Interviewer: The target is an antitoxin from Vibrio, annotated as an Xre/MbcA/ParS-like toxin-binding domain-containing protein, and the sequence may be one domain of it. The binder is an 80-residue minibinder. Here are the starting sequences.
Target: MRAEKNQLVQTLKSWGATQAQIDAILPNRGNACDKRPDHLKQRQHIIESIDECLQLLFPDERKRQYFMSHPSRTVFFTQRKPLDVLASGSISDLEQSYHSIRSMLCI
Starting binder: SNEEEEDDDEMDRALAQEVLDLIERHLRVLERMVRNRPKYRRMVRDFLRMVRRFKRRRASMAEVEAFRKFIRAFKRAVLQ

Predicted structure:
């Protein structure tokens, strides 16, 4: 739904995402080769799950934006900015990013 | 610029302090789980000592992530 996509856009902006990154993370309906609505719902679930982990890790918004917008030294991100990894547009990259970030909450 | 790199390094170490706080909380839980197993209790206390050392010298995110993975490997190998 449009209200849900607008909420996802606001979440991505809260991480410091540029419009180009948002467009890559949430592709427009008309540009998708695959019209399966489950892909948007799956992206929504993963993004919301990442955001929950980020709020637990870094309650301070500035630290969350920094982490997502600067090269990360975690193994999965490999000195890449987490937002750039998400902007690949791949659901696999979204899932692996979630797993990497979630893993920082536990031993 | 040198000022931007110094600010990035300080923010990286500030993020690492947040992660070290989480690691410490998890280690306290693990310490209680192994309370009656002296060998493992001693090892967990050594990990807690390393957390304090990392906080004092303001370890980087890379160092903290390596430490967290080491603790995870210990937990998986010993407490499965």
């Amino acid at each position: 739904m449009r209200a849900e996509k607008n909420q996802l856009v606001q979440t991505l902006k809260s991480w410091g995402a540029t419009q180009a990154q948002i467009d890559a993370i949430l592709p427009n309906r008309g540009n998708a080769c695959d019209k399966r609505p489950d892909h948007l719902k799956q992206r929504q679930h993963i993004i919301e799950s990442i955001d929950e982990c980020l709020q637990l890790l870094f309650p301070d918004e500035r630290k969350r934006q920094y982490f997502m917008s600067h090269p990360s030294r975690t193994v999965f991100f490999t000195q890449r900015k987490p937002l750039d990894v998400l902007a690949s547009g791949s659901i696999s990259d979204l899932e692996q990013s979630y797993h990497s970030i979630r893993s920082m909450l536990c031993i | 610029s040198n000022e931007e790199e110094e600010d990035d390094d300080e923010m990286d170490r500030a993020l690492a302090q947040e992660v070290l706080d989480l690691i410490e909380r998890h280690l306290r839980v693990l310490e209680r789980m192994v309370r009656n197993r002296p060998k493992y209790r001693r090892m967990v206390r050594d990990f807690l000592r390393m957390v304090r050392r990392f906080k004092r010298r303001r370890a980087s995110m890379a160092e903290v992530e390596a430490f967290r993975k080491f603790i995870r490997a210990f937990k998986r190998a010993v407490l499965q």
What does the site look like?

Designer: It is mostly greasy, with positive charge around it. On the target's helices sit L56, L57, Y66, F67, M104 and L105, alongside R62, K63, S100, R102 and S103. Its loops add F58, H70, R73, T74, V75 and the tail residues C106 and I107. The binder meets this with helices 1 and 3. From helix 1, L15 lies against F58, K63, Y66 and F67, E18 pairs its charge with K63, and H26 hydrogen-bonds to the backbone of L105. From helix 3, R68 reaches the backbone of S103 and C106.

Interviewer: How solid is all this?

Designer: The structures are computed, and so is every verdict on binding, which comes from scoring the interfaces in those models; nothing here is measured.

Interviewer: Start with E4M, near the beginning of helix 1. E4 has no steady contact with the target. Can you tell me whether the swap improves or worsens binding?

Designer: Worsens it, and by a lot, in the predictions. The template stays as it is. The model no longer settles on a trustworthy placement, so there are no new contacts to read. Since E4 touches nothing steadily, the contacts don't explain the loss.

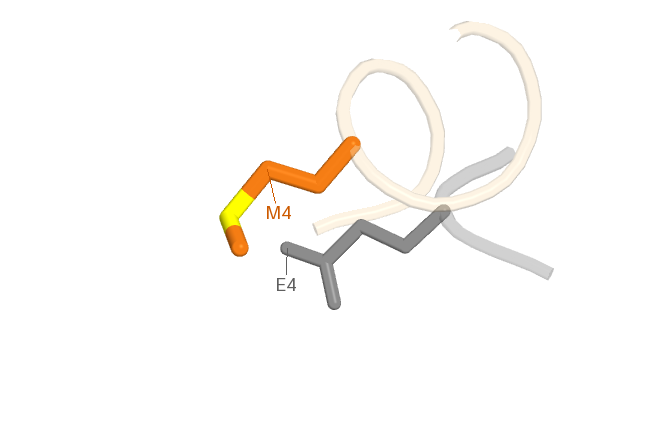
E4M in close-up, with the old side chain gray and the new one orange; no target residue, which would be blue, is close enough to be drawn. In every panel, a dashed line is a polar contact in that particular model; the discussion ignores those that don't recur across predictions.

Interviewer: Next is K69M on helix 3, where K69 only grazes the target's V75. True or false: it strengthens binding to the target.

Designer: True, binding is predicted to improve, so M69 joins the template. M69 makes the same light contact with V75. One possible reason is that an uncharged, greasy side chain suits a valine better than a lysine does.

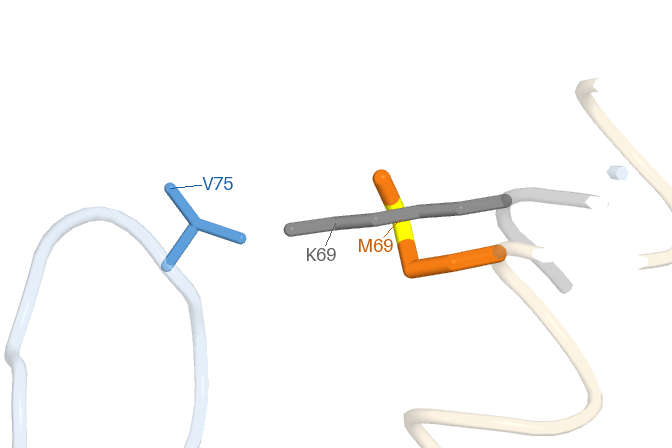
K69M beside the target's V75.

Interviewer: Back on helix 1, E18 rests on the target's F58 and forms a salt bridge with K63. Is E18A harmful or helpful?

Designer: Harmful, apparently, and the predicted drop is large. The template keeps E18. The variant gets no reliable placement, so its contacts can't be read. Alanine has no charge to offer K63, which probably matters here.

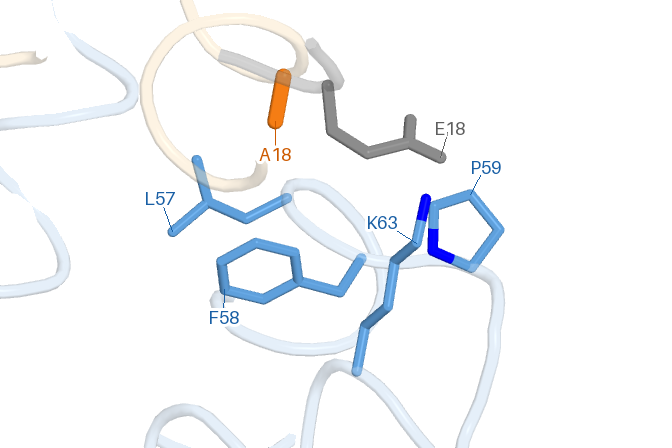
E18A near the target's L57, F58, P59 and K63.

Interviewer: Please excuse the basic question, but what does R68H do to affinity for the target? R68 hydrogen-bonds to the backbone of S103 and C106 and lies against M104.

Designer: It reduces it, according to the predictions, so R68 stays. H68 keeps M104 and the bond to C106's backbone but loses the one to S103. Elsewhere, contacts shift both ways: D12 gains Y66 and L30 gains I107, while I23 loses I107. The missing hydrogen bond may be part of the cost.

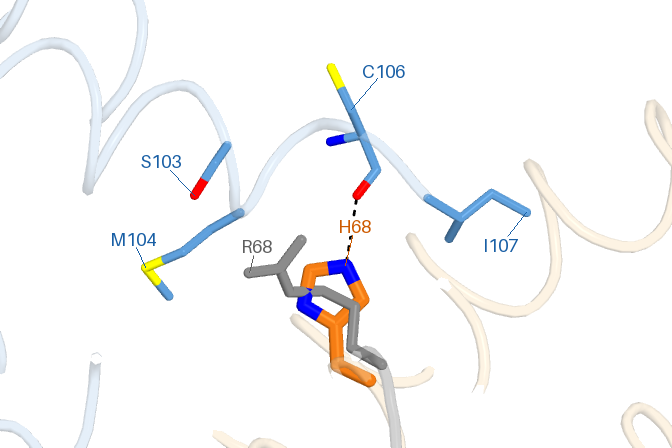
R68H facing the target's S103, M104, C106 and I107.

Interviewer: Now a double variant, E18L with R68Q. It replaces the partner of K63 and the side chain that reaches the backbone of S103 and C106. I'm worried it might wreck binding. Should I be?

Designer: Yes, binding is predicted to worsen badly, and the template keeps both original residues. Neither new side chain has a dependable position in the model. Leucine can't pair with K63's charge, which fits the E18A result, but the two swaps come together and their shares can't be separated.

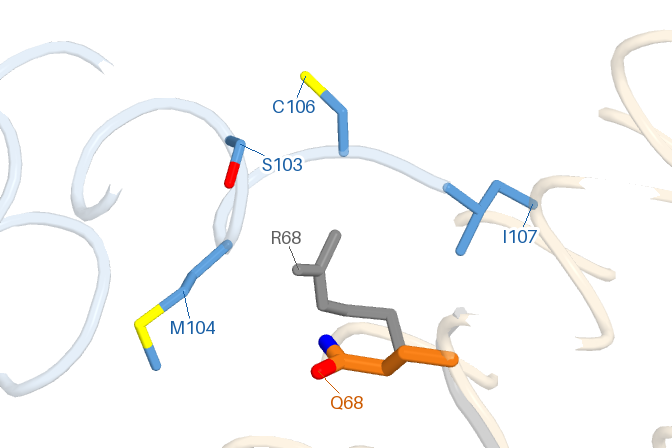
R68Q, laid onto the earlier design's pose, near the target's S103, M104, C106 and I107.

Interviewer: M61L is on helix 3, where M61 just brushes the target's M104. Can you tell me whether it improves or worsens binding?

Designer: Improves it, in the predictions, and L61 enters the template. The new leucine settles against the target's F67 and T74. More greasy contact with an aromatic ring is a plausible reason.

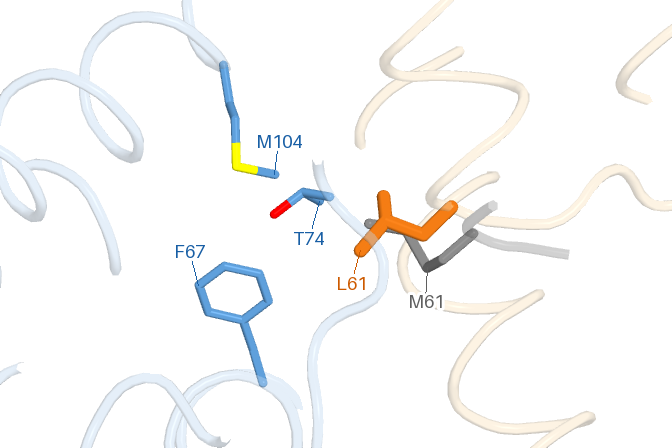
M61L among the target's F67, T74 and M104.

Interviewer: Position 68 again, this time R68A. In the current template R68 also hydrogen-bonds to S103's side chain, on top of its backbone bonds to S103 and C106 and its contact with M104. True or false: the swap strengthens binding.

Designer: False; binding is predicted to get weaker, and R68 stays in the template. A68 still touches M104, but every hydrogen bond from this position is gone. H26 also loses C106 and I107, though L22 gains L105. Alanine is too small and nonpolar to replace those bonds, which may explain the loss in this template.

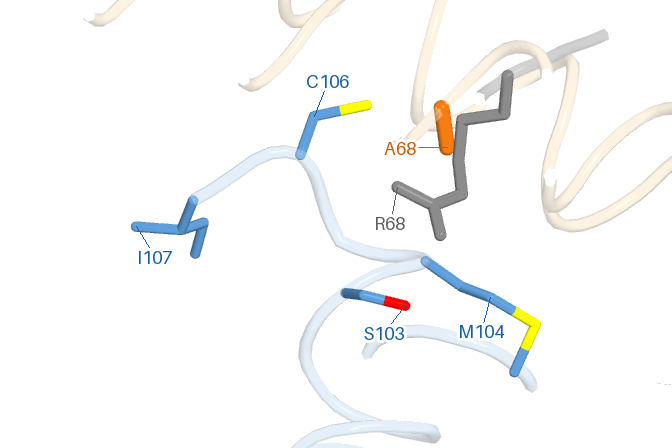
R68A near the target's S103, M104, C106 and I107.

Interviewer: What about E18D, which shortens the side chain that sits on F58 and pairs with K63? Is it harmful or helpful?

Designer: Helpful, apparently: the prediction is better, and D18 goes into the template. It keeps F58 and the salt bridge, and also lies against K63. L27 gains I107, while E65 loses T74. Keeping the negative charge probably explains why the swap is tolerated; why it gains is less clear.

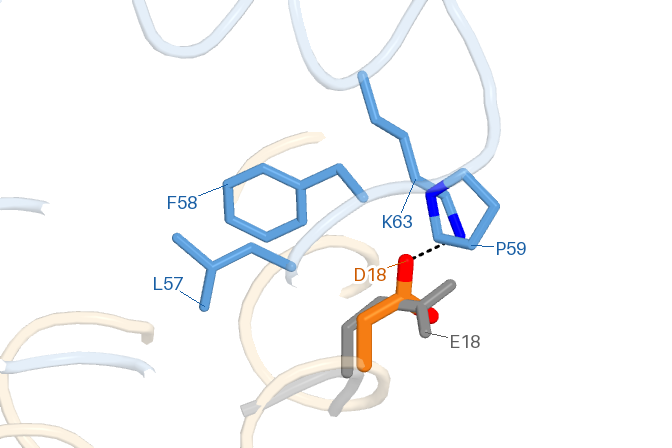
E18D near the target's L57, F58, P59 and K63.

Interviewer: Then D18Q, which trades that acid for a neutral amide where D18 touches F58 and K63 and holds the salt bridge. What does it do to affinity for the target?

Designer: It reduces it sharply, as predicted, so D18 remains. Q18 still touches F58 and K63 and even hydrogen-bonds to K63, but the salt bridge is gone. L27, L61 and E65 each lose a contact as well. The likely lesson is that polarity alone doesn't replace a full negative charge beside this lysine.

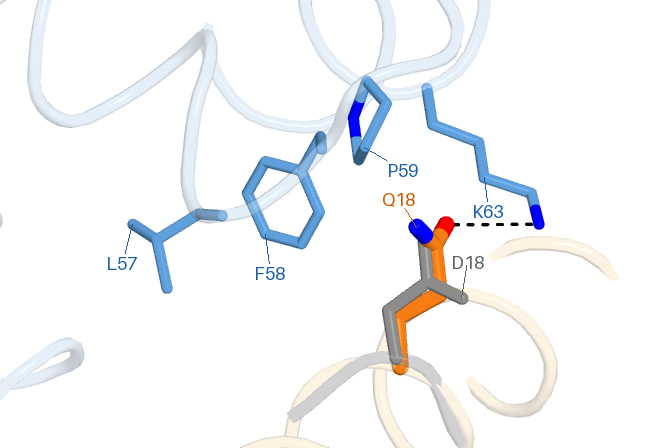
D18Q near the target's L57, F58, P59 and K63.

Interviewer: Another pair: L22I with R68A. L22 lies against the target's L105, and R68 has its hydrogen bonds to S103 and C106 and its contact with M104. I'm worried this might wreck binding. Should I be?

Designer: No, it is expected to enhance it, and both swaps join the template. I22 touches L57 as well as L105, and A68 keeps M104. V19 and L61 also gain M104, while I23, H26 and L27 all lose I107. The extra greasy contact may outweigh the lost hydrogen bonds. Still, L22I isn't tested alone, and the earlier R68A was tried with E18 in place, so the credit can't be assigned.

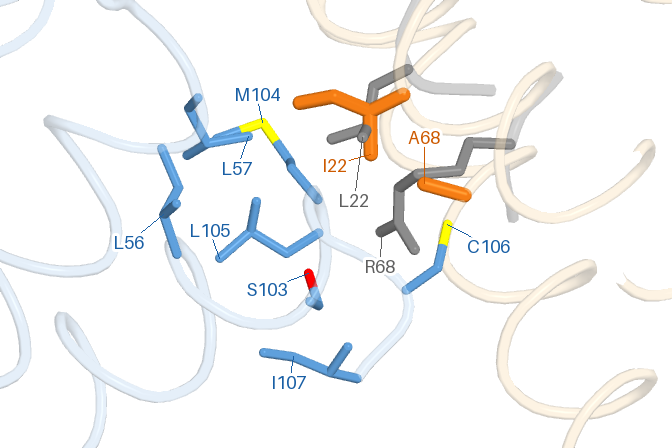
L22I and R68A with the target's L56, L57, S103, M104, L105, C106 and I107.

Interviewer: E65Q comes with F67L, both on helix 3. E65 touches the target's T74, V75 and M104 and hydrogen-bonds to V75's backbone. The binder's own F67 has no steady target contact. Does the pair improve or worsen binding?

Designer: Improves it, by prediction, and both swaps are carried forward. Q65 keeps all of those contacts and adds hydrogen bonds to S100 and S103, plus one to S100's backbone. M69 now touches S103 too. An uncharged polar side chain seems well matched to two serines. L67 still has no steady contact, but its share isn't isolated.

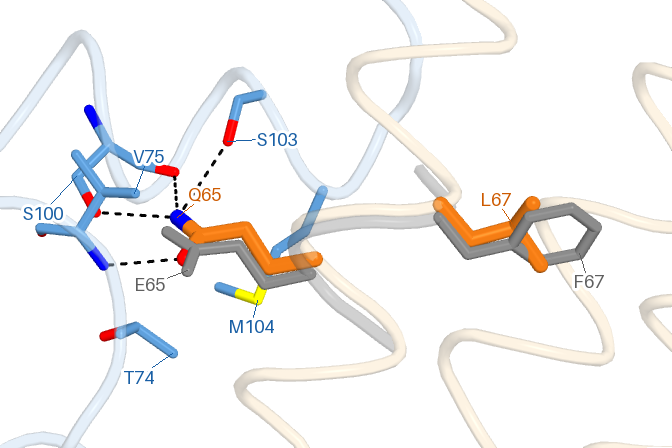
E65Q and F67L, with the target's T74, V75, S100, S103 and M104.

Interviewer: Now M11I with R72S. M11 rests on Y66. R72 touches S103, C106 and I107 and hydrogen-bonds to I107's backbone, but sits close to the target's R102, which has the same charge. True or false: the pair strengthens binding.

Designer: False; binding is essentially unchanged in the predictions, and the template keeps M11 and R72. I11 still rests on Y66, while S72 only skims its three old neighbors. D18 loses F58 and I23 gains C106. Relief from the like charge of R102 may offset R72's lost contacts, though the pairing leaves that open.

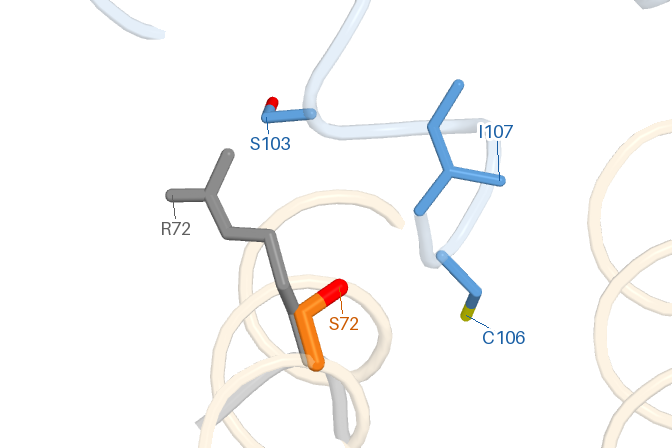
R72S near the target's S103, C106 and I107.

Interviewer: D18E puts the longer acid back where D18 touches F58 and K63 and makes the salt bridge. Harmful or helpful?

Designer: Neither, apparently; the prediction is about level, and D18 stays. E18 makes the same contacts, salt bridge included. In this template the charge seems to matter more than the length.

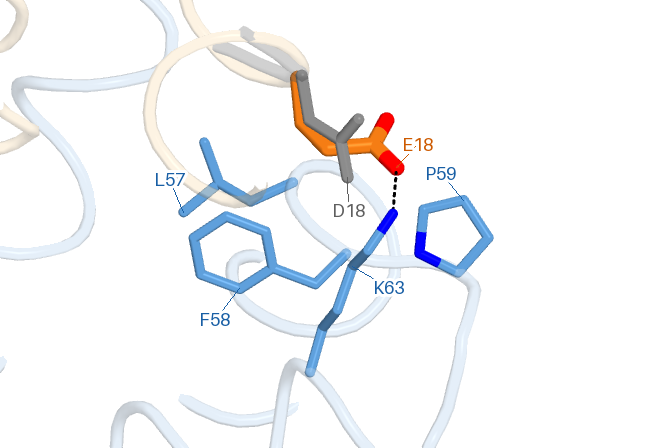
D18E near the target's L57, F58, P59 and K63.

Interviewer: A62 sits against the target's R73 from helix 3. What does A62Q do to affinity?

Designer: It leaves it alone, as far as the predictions show, so A62 stays. Q62 keeps R73 and adds a hydrogen bond to its backbone. The contacts don't say why that brings no gain.

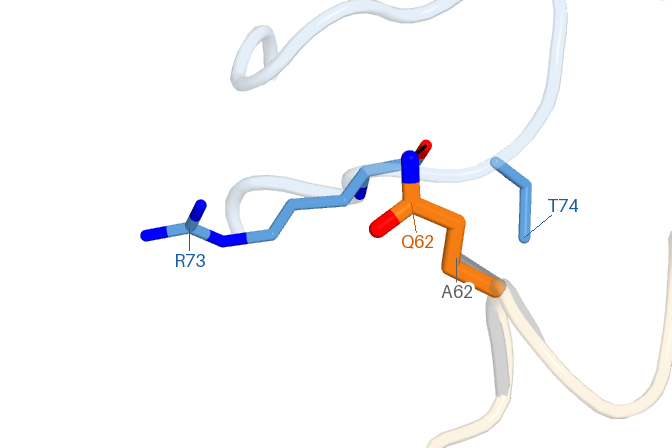
A62Q beside the target's R73 and T74.

Interviewer: A14L enlarges a helix 1 residue that only skims K63. I'm worried it might wreck binding. Should I be?

Designer: No, it is predicted to leave binding alone, and the template keeps A14. L14 skims K63 just as lightly, and I23 gains C106. The extra bulk finds little new to touch, which fits a flat result.

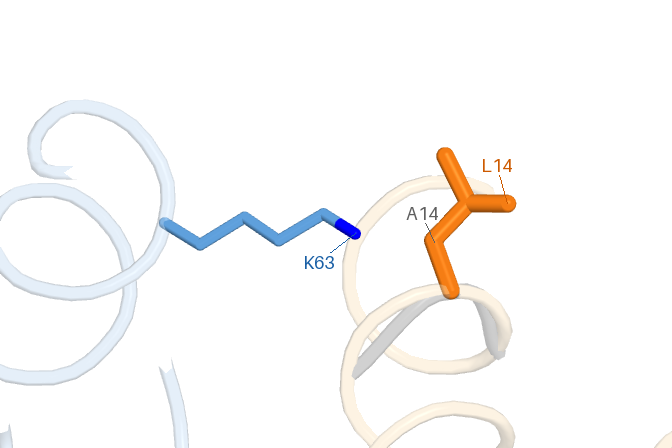
A14L near the target's K63.

Interviewer: And D18Q with I22D? D18 holds the salt bridge to K63 and touches F58, while I22 lies against L57 and L105. Does this improve or worsen binding?

Designer: Worsens it, with a large predicted drop, and the template is unchanged. Neither new side chain is placed reliably. D18Q already does badly alone in an earlier template, and a charge facing two leucines is probably unwelcome too, but I22D's own share is unknown.

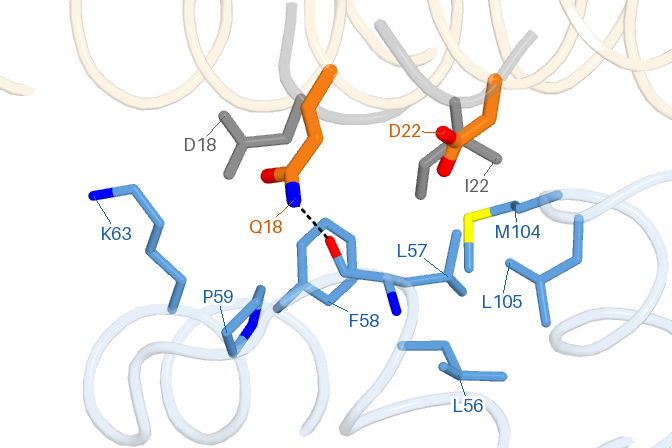
D18Q and I22D near the target's L56, L57, F58, P59, K63, M104 and L105.

Interviewer: Where does that leave the template?

Designer: With seven swaps: E18D, L22I, M61L, E65Q, F67L, R68A and M69 in place of K69. It is the best design overall, predicted to bind far better than the start.
Final binder: SNEEEEDDDEMDRALAQDVLDIIERHLRVLERMVRNRPKYRRMVRDFLRMVRRFKRRRASLAEVQALAMFIRAFKRAVLQ

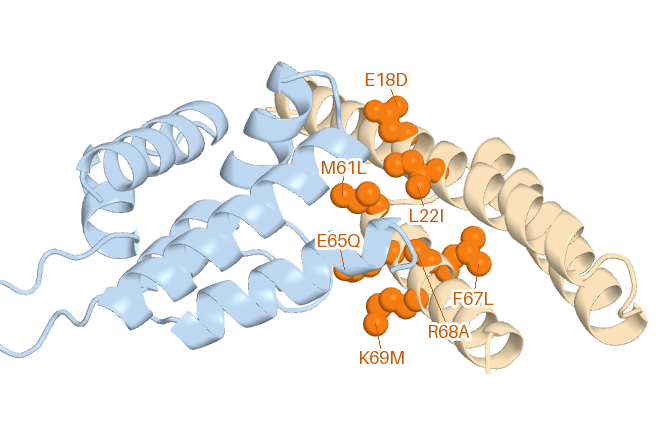
The whole final complex, target pale blue and binder pale orange, with the side chains that differ from the start as orange spheres.

Interviewer: So what does this target want from a binder?

Designer: The predictions favor an acid at position 18, facing K63. Aspartate and glutamate both serve, while alanine and glutamine each cost a lot, as do the pairs that put leucine or glutamine there. Position 22 favors a greasy side chain against L57 and L105; aspartate there appears only in a losing pair. On helix 3, leucine at 61 suits F67, T74 and M104, and methionine at 69 does better than lysine. Glutamine at 65 looks well suited to S100 and S103, though it arrives together with F67L.

Interviewer: And position 68?

Designer: It depends on context. Histidine and alanine each lose to arginine when swapped in alone, yet alanine is part of a winning pair with I22 once D18 is in place. Positions 14 and 62 tolerate change without gain, and so does the M11I and R72S pair. L15 and H26 make steady contacts throughout the final model, but no swap tests them. What to avoid is losing the negative charge at 18, and probably burying a charge at 22. E4 is best left alone too, even though its contacts don't say why.